Side-chain replacements in a nanobody against a bacterial RNase H type-1 domain-containing protein

The target is a bacterial RNase H type-1 domain-containing protein, or possibly one domain of it.

Target sequence: MKTVNIYIETTIKSPIVKDGKYASALVFTRSNGEEAYRVMSGEECESTYNRLTLIAIIKSLQKLKEQCHVVIHTDNAYIKNISEQGAPEKWRRSEWKKATGAEVQNKELWKMYLEEAEKHETEFRFCASNDYQGLLREELT

Starting nanobody, numbered sequentially along the chain: QLQLVESGGGLVQAGGSMRLSCAASRNIISYLMGWHRQAPGKQRELVAKILVKRTFYADSVKGRFTISRDNTKNTVYLQMNSLKVEDTAVYYCAALHPSILEEYWGQGTQVTVSS

Computed backbone of the complex, before any changes:
Amino acid sequence: MKTVNIYIETTIKSPIVKDGKYASALVFTRSNGEEAYRVMSGEECESTYNRLTLIAIIKSLQKLKEQCHVVIHTDNAYIKNISEQGAPEKWRRSEWKKATGAEVQNKELWKMYLEEAEKHETEFRFCASNDYQGLLREELT
Amino acid sequence: QLQLVESGGGLVQAGGSMRLSCAASRNIISYLMGWHRQAPGKQRELVAKILVKRTFYADSVKGRFTISRDNTKNTVYLQMNSLKVEDTAVYYCAALHPSILEEYWGQGTQVTVSS
């Protein structure tokens, strides 16, 4: 099973709503030790830090053509923690309602996330910075 | 679009050293930069490539050649040590943008290694 490292960058880093962009680098190592790279980007009007992070993850997973061990590197602690705690799976079992009866925020993105992520062995790592940050920020300009 | 100009090639004795330079016409921070070579009658082959600080070398040059880049000068280098006659080739600088997949190539610089 191939290991794919996915590095995420977004133009929104705070709890605000505005037009935003995301970029990701998909990095894997071929059998001869050569690293292969794909970089992608996109945007969403009136978006949020959490929405852009989720969209970047979903779009990156959709590029994978086979089952992989996927390591997602993000500076978004909320997305990492919620995913690792199994909250999306619990929300799916509860028909996407919180204990209060309220709808789960961004539930359509979380549904897409589960659909894509469950095709792979997925884990998260928190990274405030990484080697690809400069490349990704240039992509966002 | 992106223009690449190689320099530093020439004649060198076997066992010697040479440094090739590739000047880019603009910012290369987002580009996968590389050196390829083509000997007479052979297909062009990858020698070395670099993205950010991560490097890859063909087996035939590992331990002898070093690729590096200086983003402030928009320049990529190939340091070639312990040169062999079989390293004789035209060396090309190449750039690949990893999101739009556009390739750019220089005109090449001749390296000739004499025994």

Every structure and every effect on binding described here comes from computation, not experiment.

The first variant makes the replacements P98I/S99D in CDR3 of the binder. Pro98 rests on the target's Val39, to which it is hydrogen-bonded backbone to backbone, while Ser99 touches the same valine and hydrogen-bonds to the target's Glu139. Carrying P98I/S99D, the modelled complex appears less stable, so the starting sequence remains the working design. The variant cannot be placed on the target with confidence. Aspartate may be repelled by Glu139, and losing proline may loosen the loop.

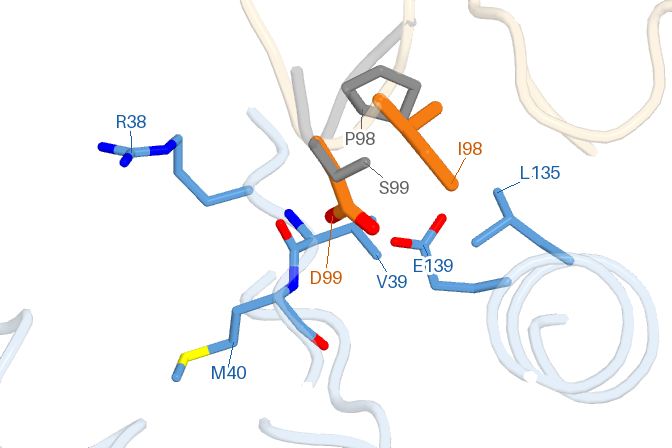
P98I/S99D laid onto the working design's pose near target Val39 and Glu139, with old side chains gray, new ones orange and target residues blue. Only one of the repeated predictions is pictured each time, with dashes for its possible hydrogen bonds; the text counts only contacts that most of the models share.

I29Y/V52M/P98L alters all three binding loops. Ile29 in CDR1 lies against the target's helical Gly134 and Glu138, Val52 in CDR2 against its Asp131, Tyr132 and Leu135, and Pro98 against its Val39. Following these replacements, the complex is predicted to be far less stable, and they are dropped. No reliable pose emerges, but each new side chain is larger, so crowding is a possible cause.

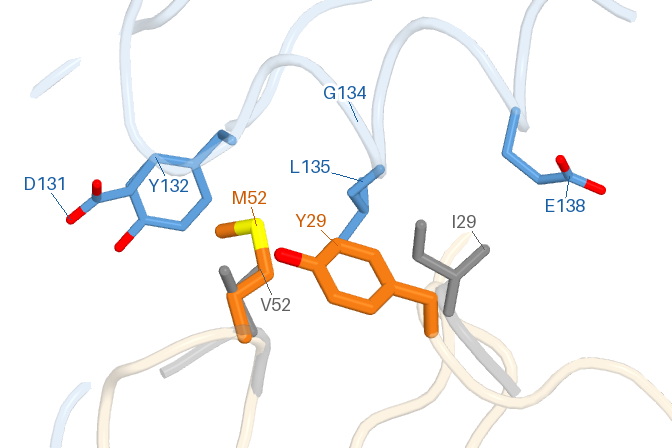
V52M and I29Y superposed on the working design, near target Tyr132, Leu135 and Glu138.

In L51Y/R54N/S99I, the binder gives up Leu51, which contacts the target's Tyr37 and Leu135, and Arg54, which forms a salt bridge with its Glu35 and a hydrogen bond with its Tyr132. The Ser99 hydroxyl goes too. The triple replacement greatly reduces predicted affinity and is not kept. Its contacts are uncertain, although asparagine cannot supply arginine's charge, nor isoleucine the hydrogen bond of serine.

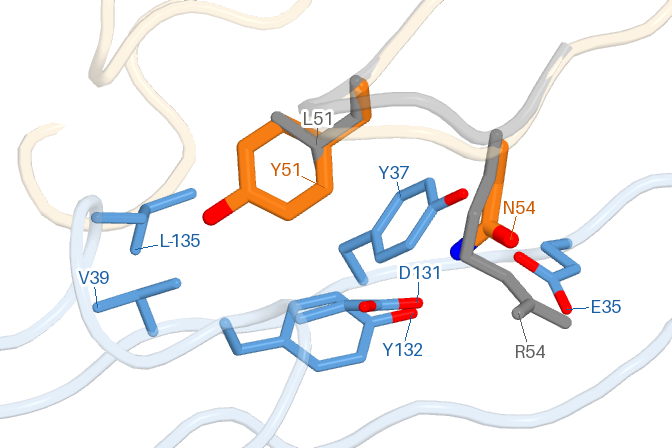
R54N and L51Y overlaid on the working design, with target Glu35, Tyr37 and Tyr132.

I29L/L51R/R54Y changes the same CDR2 pair, along with Ile29 beside the target's Gly134 and Glu138. The combination appears highly detrimental to computed binding and is set aside. There is no trustworthy structure to inspect, but the positive charge plausibly ends up misplaced, leaving the target's acidic Glu35 for the largely nonpolar surface of its Tyr37 and Leu135.

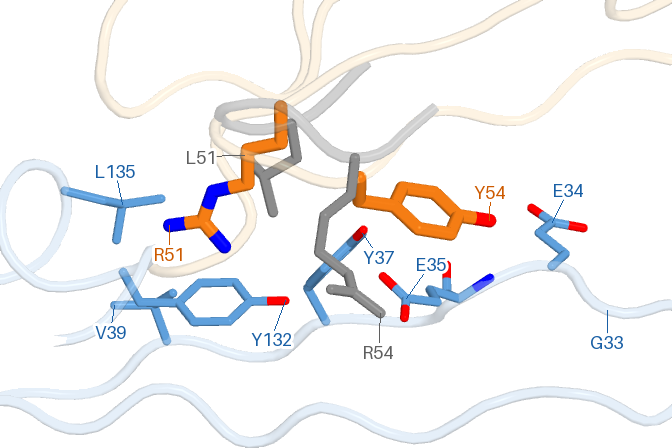
R54Y and L51R laid onto the working design's pose, with target Glu35, Tyr37 and Leu135.

S30T/S99D replaces two binder serines. Ser30 only grazes the target's Leu135, Glu138 and Glu139, whereas Ser99 hydrogen-bonds to Glu139. This variant is predicted to associate less readily than the working design, which stands. Its position on the target is unresolved. Asp99 has now appeared in two losing combinations, which suggests repulsion between carboxylates without isolating it.

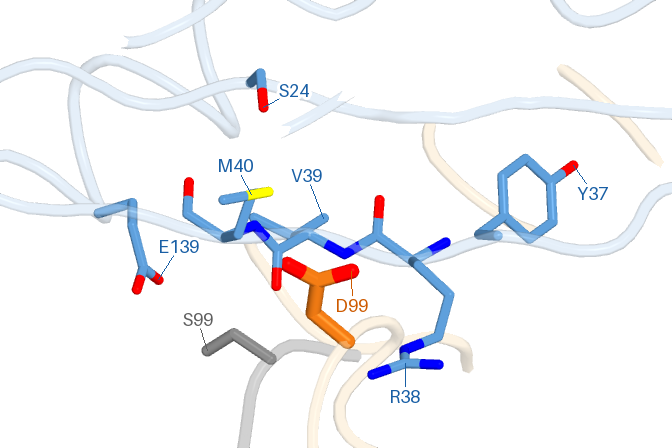
S99D superposed on the working design, near target Val39, Met40 and Glu139.

K49I/F56N/S99Y combines another change at Ser99 with two in CDR2. The binder's Lys49 forms a salt bridge with the target's Glu34, despite the like charge of target Arg30 nearby, and its Phe56 covers target Gly33 and Glu34. With these replacements, the modelled complex appears far less stable, and none is retained. No dependable pose is found. Removing both the charge partner and the aromatic cover of Glu34 may release this side of the interface.

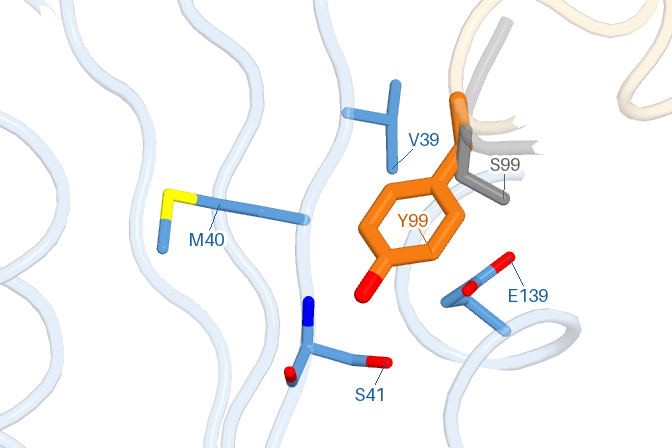
S99Y overlaid on the working design, beside target Val39, Ser41 and Glu139.

In V52A/F56Y/H97S, the binder residues replaced are Val52, against the target's Asp131, Tyr132 and Leu135; Phe56, over its Gly33 and Glu34; and His97, just within reach of its Glu139. After this change the complex is predicted to be much less stable, and the working design stays. The new contacts cannot be assigned. Alanine may leave a gap where valine fits, although either of the other replacements could contribute.

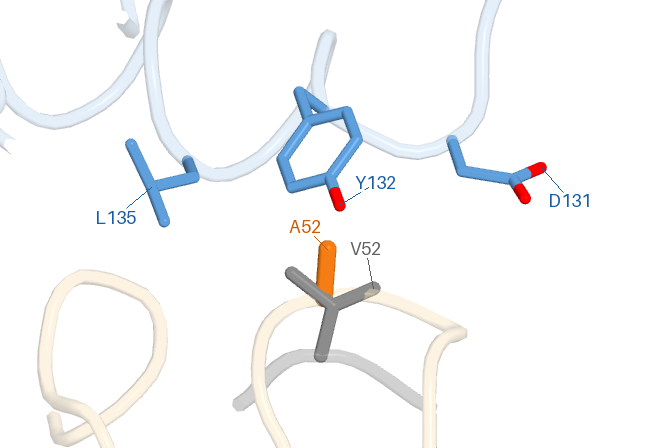
V52A beside target Asp131, Tyr132 and Leu135.

N27D/V52E/P98K puts a charge into each binder loop. Asn27 only brushes the target's Glu138, while Val52 sits beside its Asp131 and Pro98 on its Val39. The replacements sharply reduce predicted affinity and are discarded. The pose is uncertain, but both new carboxylates would approach acidic target residues, and lysine would put a charge against a nonpolar patch.

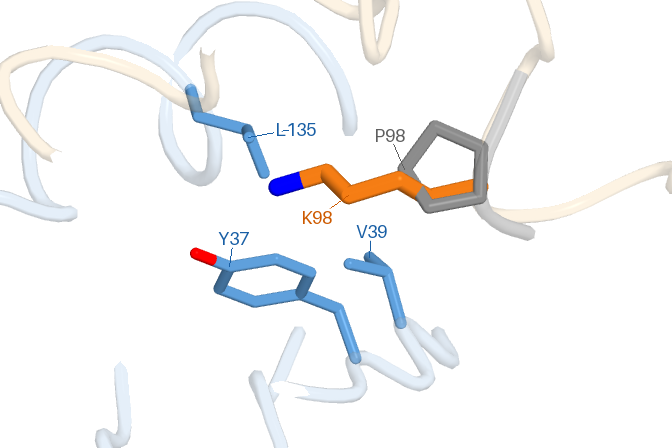
P98K laid onto the working design's pose, near target Tyr37, Val39 and Leu135.

L51I exchanges the binder's Leu51, lying between the target's strand residue Tyr37 and helix residue Leu135, for its isomer. L51I appears detrimental to predicted binding, so leucine stays. Even this modest change leaves the binder without a reliable placement. Since size and hydrophobicity hardly differ, shape is the likely cause: isoleucine branches closer to the backbone and may not fill the same space.

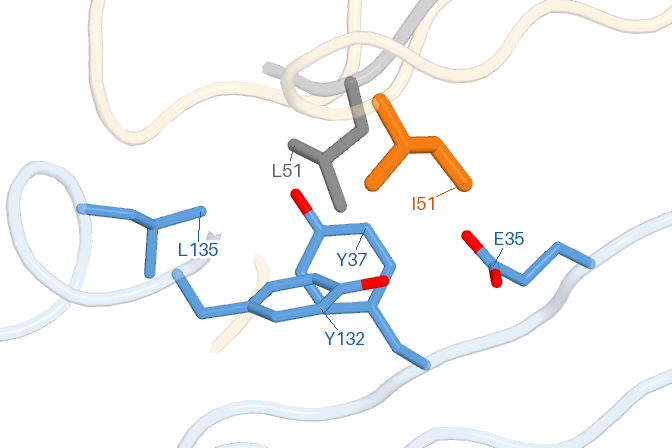
L51I among target Tyr37, Tyr132 and Leu135.

S99R changes only the binder's Ser99, the neighbor of target Val39 and hydrogen-bond partner of Glu139. The variant is predicted to associate far more readily, and it becomes the working design. Arg99 lies along the target's Val39 and Met40 and forms a salt bridge with Glu139. The binder's Ser30 and His97 also gain hydrogen bonds to Glu139, and its Arg54 gains a salt bridge to target Asp131. Arginine probably suits this site because its aliphatic stem can cover the strand while its charged tip reaches the acidic helix.

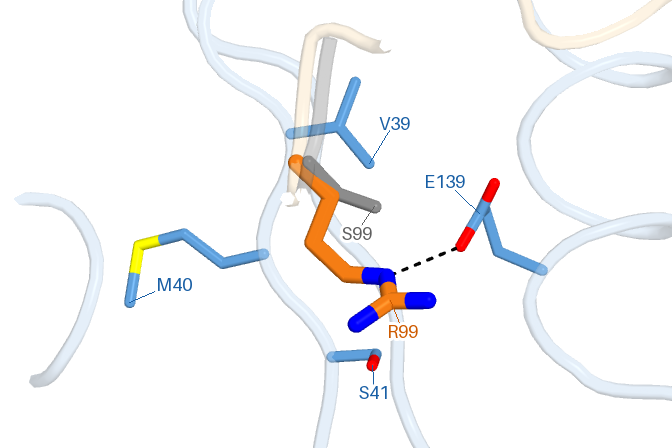
S99R with target Val39, Met40 and Glu139.

I29K/P98W replaces the binder's Ile29, now against target Glu138, and Pro98, which touches target Tyr37 and Val39 and keeps its backbone hydrogen bond. Carrying I29K/P98W, the modelled complex appears far less stable, and the pair is rejected. No convincing pose results. Lysine might be expected to suit Glu138, so the bulk of tryptophan against the strand is a reasonable suspect, but the two effects are not separated.

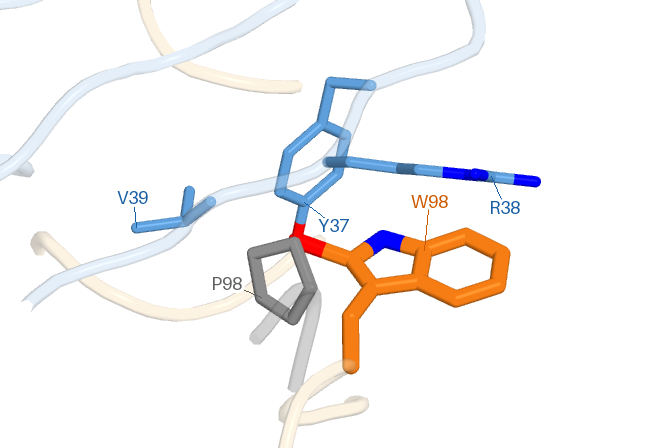
P98W beside target Tyr37, Arg38 and Val39.

H97R/P98L alters adjacent CDR3 residues: His97, hydrogen-bonded to the target's Glu139, and Pro98, on its Tyr37 and Val39. Following H97R/P98L, the complex is predicted to be more stable, and both replacements enter the working design. Arg97 forms a salt bridge with Glu139, while Leu98 keeps the nonpolar contacts but loses the backbone hydrogen bond. Elsewhere, the binder's Ser30 and Arg99 settle against target Glu138 and Glu139 respectively, and its Val52, Arg54 and Arg99 lose their respective links to target Leu135, Asp131 and Met40. The new charge pair may outweigh these losses. Leucine is evidently tolerable at position 98 here, though not necessarily helpful.

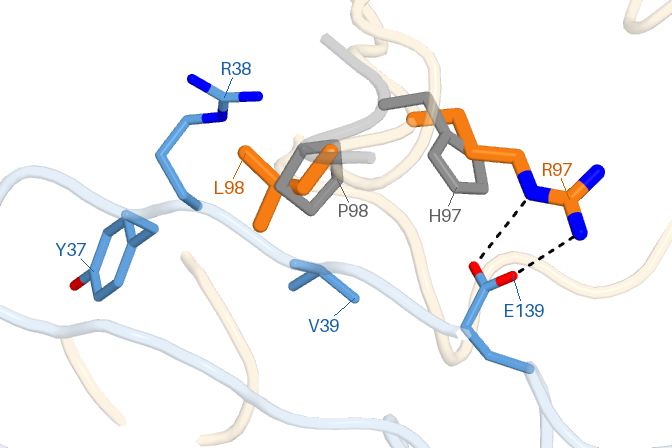
H97R/P98L with target Tyr37, Val39 and Glu139.

F56Y/R97S/R99S adds a hydroxyl to the binder's Phe56, which rests on target Glu34, and removes both arginines paired with target Glu139. These replacements greatly reduce predicted affinity and are not adopted. The variant has no well-defined pose. The loss of positive charge around Glu139 is the simplest explanation and agrees with S99R, although a cost from tyrosine cannot be excluded.

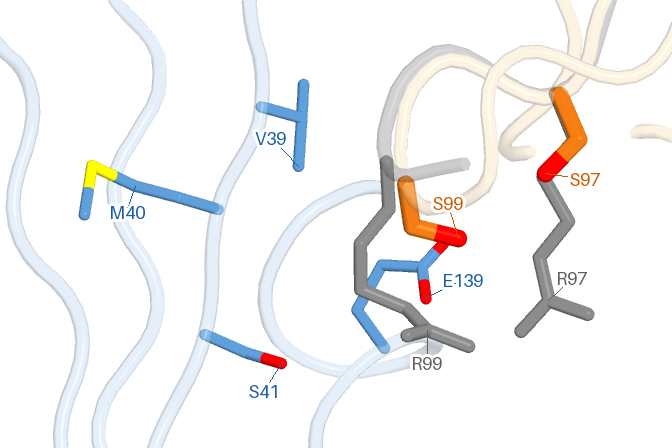
R97S and R99S superposed on the working design, near target Val39 and Glu139.

In S30K/L98P/I100T, the binder loses Ser30, which touches the target's Glu138 and hydrogen-bonds to its Glu139; Leu98, on its Tyr37 and Val39; and Ile100, which has no lasting target contact. The combination appears beneficial to computed binding and becomes the working design. Lys30 lies against both glutamates, without the serine's hydrogen bond or a defined salt bridge. The restored Pro98 regains the backbone bond to Val39 and also touches target Arg38, while Thr100 makes no steady contact. The binder's Leu51, Val52 and Leu101 gain contacts with target Tyr132, Leu135 and Arg38 respectively. Backbone pairing and added positive charge near the acidic helix may both help, but no single replacement can be credited.

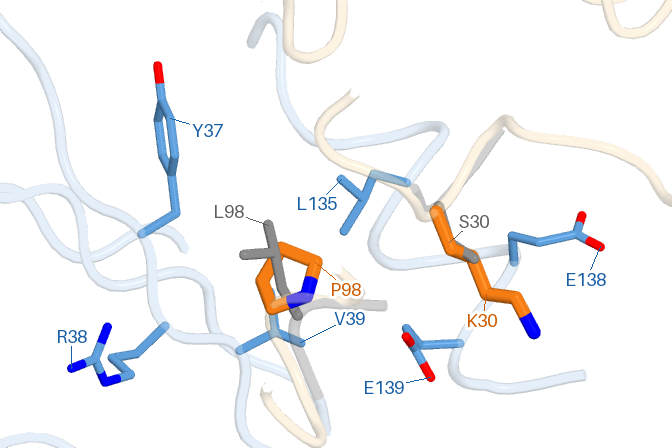
L98P and S30K with target Arg38, Val39, Glu138 and Glu139.

L51W/F56R replaces the binder's Leu51, now among the target's Tyr37, Tyr132 and Leu135, and Phe56, which spans its Asn32, Gly33 and Glu34. This variant is predicted to associate far less readily, leaving the working design unchanged. It cannot be positioned reliably. Tryptophan may overfill the leucine site, and arginine may be a poor substitute for a nonpolar ring, even near a glutamate.

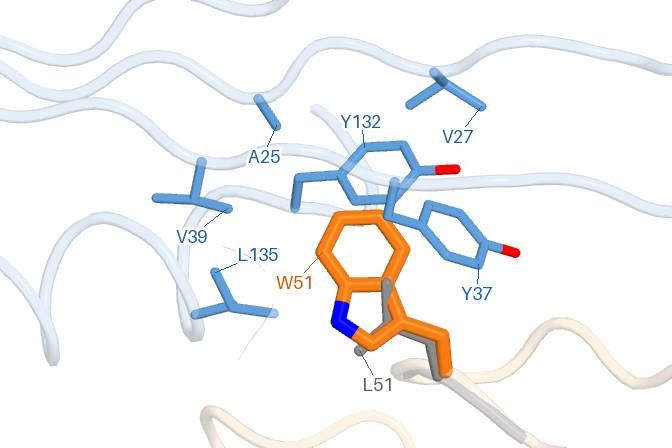
L51W from the double variant, overlaid on the working design near target Tyr37, Tyr132 and Leu135.

L51W alone changes the same leucine, with the same target neighbors, and leaves the binder's Phe56 in place. Carrying L51W, the modelled complex appears far less stable, so leucine again stays. Trp51 keeps the leucine's partners and also reaches target Val39. The binder's Lys53 gains a salt bridge to target Asp131, and its Ile29 meets Gly134 on the target helix. However, binder Val52, Arg54 and Phe56 lose their packing against target Leu135, Tyr132 and Gly33 respectively. The large ring seems to gain contact by displacing its CDR2 neighbors. It suffices for a large predicted loss, which leaves the effect of F56R unknown.

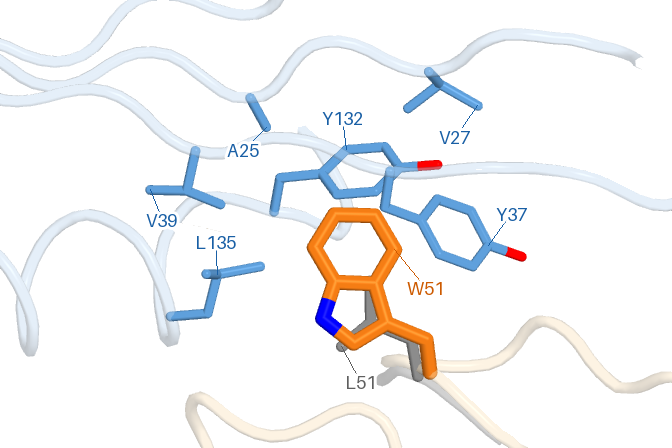
L51W among target Tyr37, Val39, Tyr132 and Leu135.

N27R replaces Asn27 in CDR1, which now hydrogen-bonds to the target's Glu138. Following N27R, the complex is predicted to be about equally stable, and asparagine is retained. Arg27 lies against Glu138 and forms a salt bridge with it, and the binder's Ile29 gains contact with target Gly134. The charge pair may merely repay the lost hydrogen bond and the cost of ordering a long side chain.

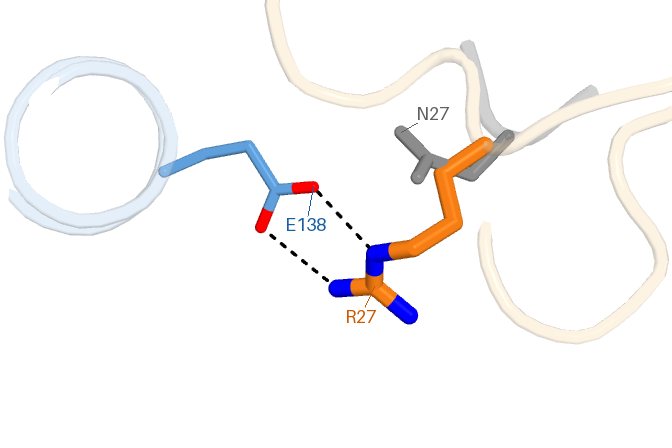
N27R beside target Glu138.

The best design overall carries S30K/H97R/S99R/I100T relative to the starting nanobody. It is predicted to bind far better than the start, and its interface is modelled with confidence.

Final sequence: QLQLVESGGGLVQAGGSMRLSCAASRNIIKYLMGWHRQAPGKQRELVAKILVKRTFYADSVKGRFTISRDNTKNTVYLQMNSLKVEDTAVYYCAALRPRTLEEYWGQGTQVTVSS

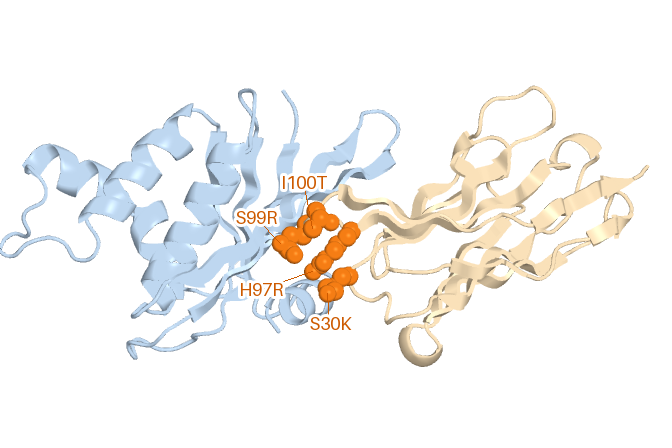
The whole final complex, with the target pale blue, the binder pale orange and the side chains that differ from the start as orange spheres.

The predictions favor a binder that brings positive charge to the target's acidic helix, particularly Glu139. Arginine at binder position 99 has the clearest support, while Arg97 and Lys30 belong to favorable combinations. More charge does not always help, since asparagine and arginine serve about equally at position 27. At position 98, proline allows backbone pairing with the target's Val39, although leucine can be accommodated.

In CDR2 the predictions favor a close fit. Position 51 prefers leucine against the target's Tyr37, Tyr132 and Leu135, over both isoleucine and tryptophan. On the weaker evidence of combined replacements, they also favor keeping binder Ile29 and Val52 against the helix, Lys49 and Arg54 paired with target Glu34 and Glu35, and Phe56 over target Asn32 to Glu34. They disfavor acidic side chains facing the target's carboxylates, the removal of basic residues that pair with them, and excess bulk at binder position 51 and probably at 98.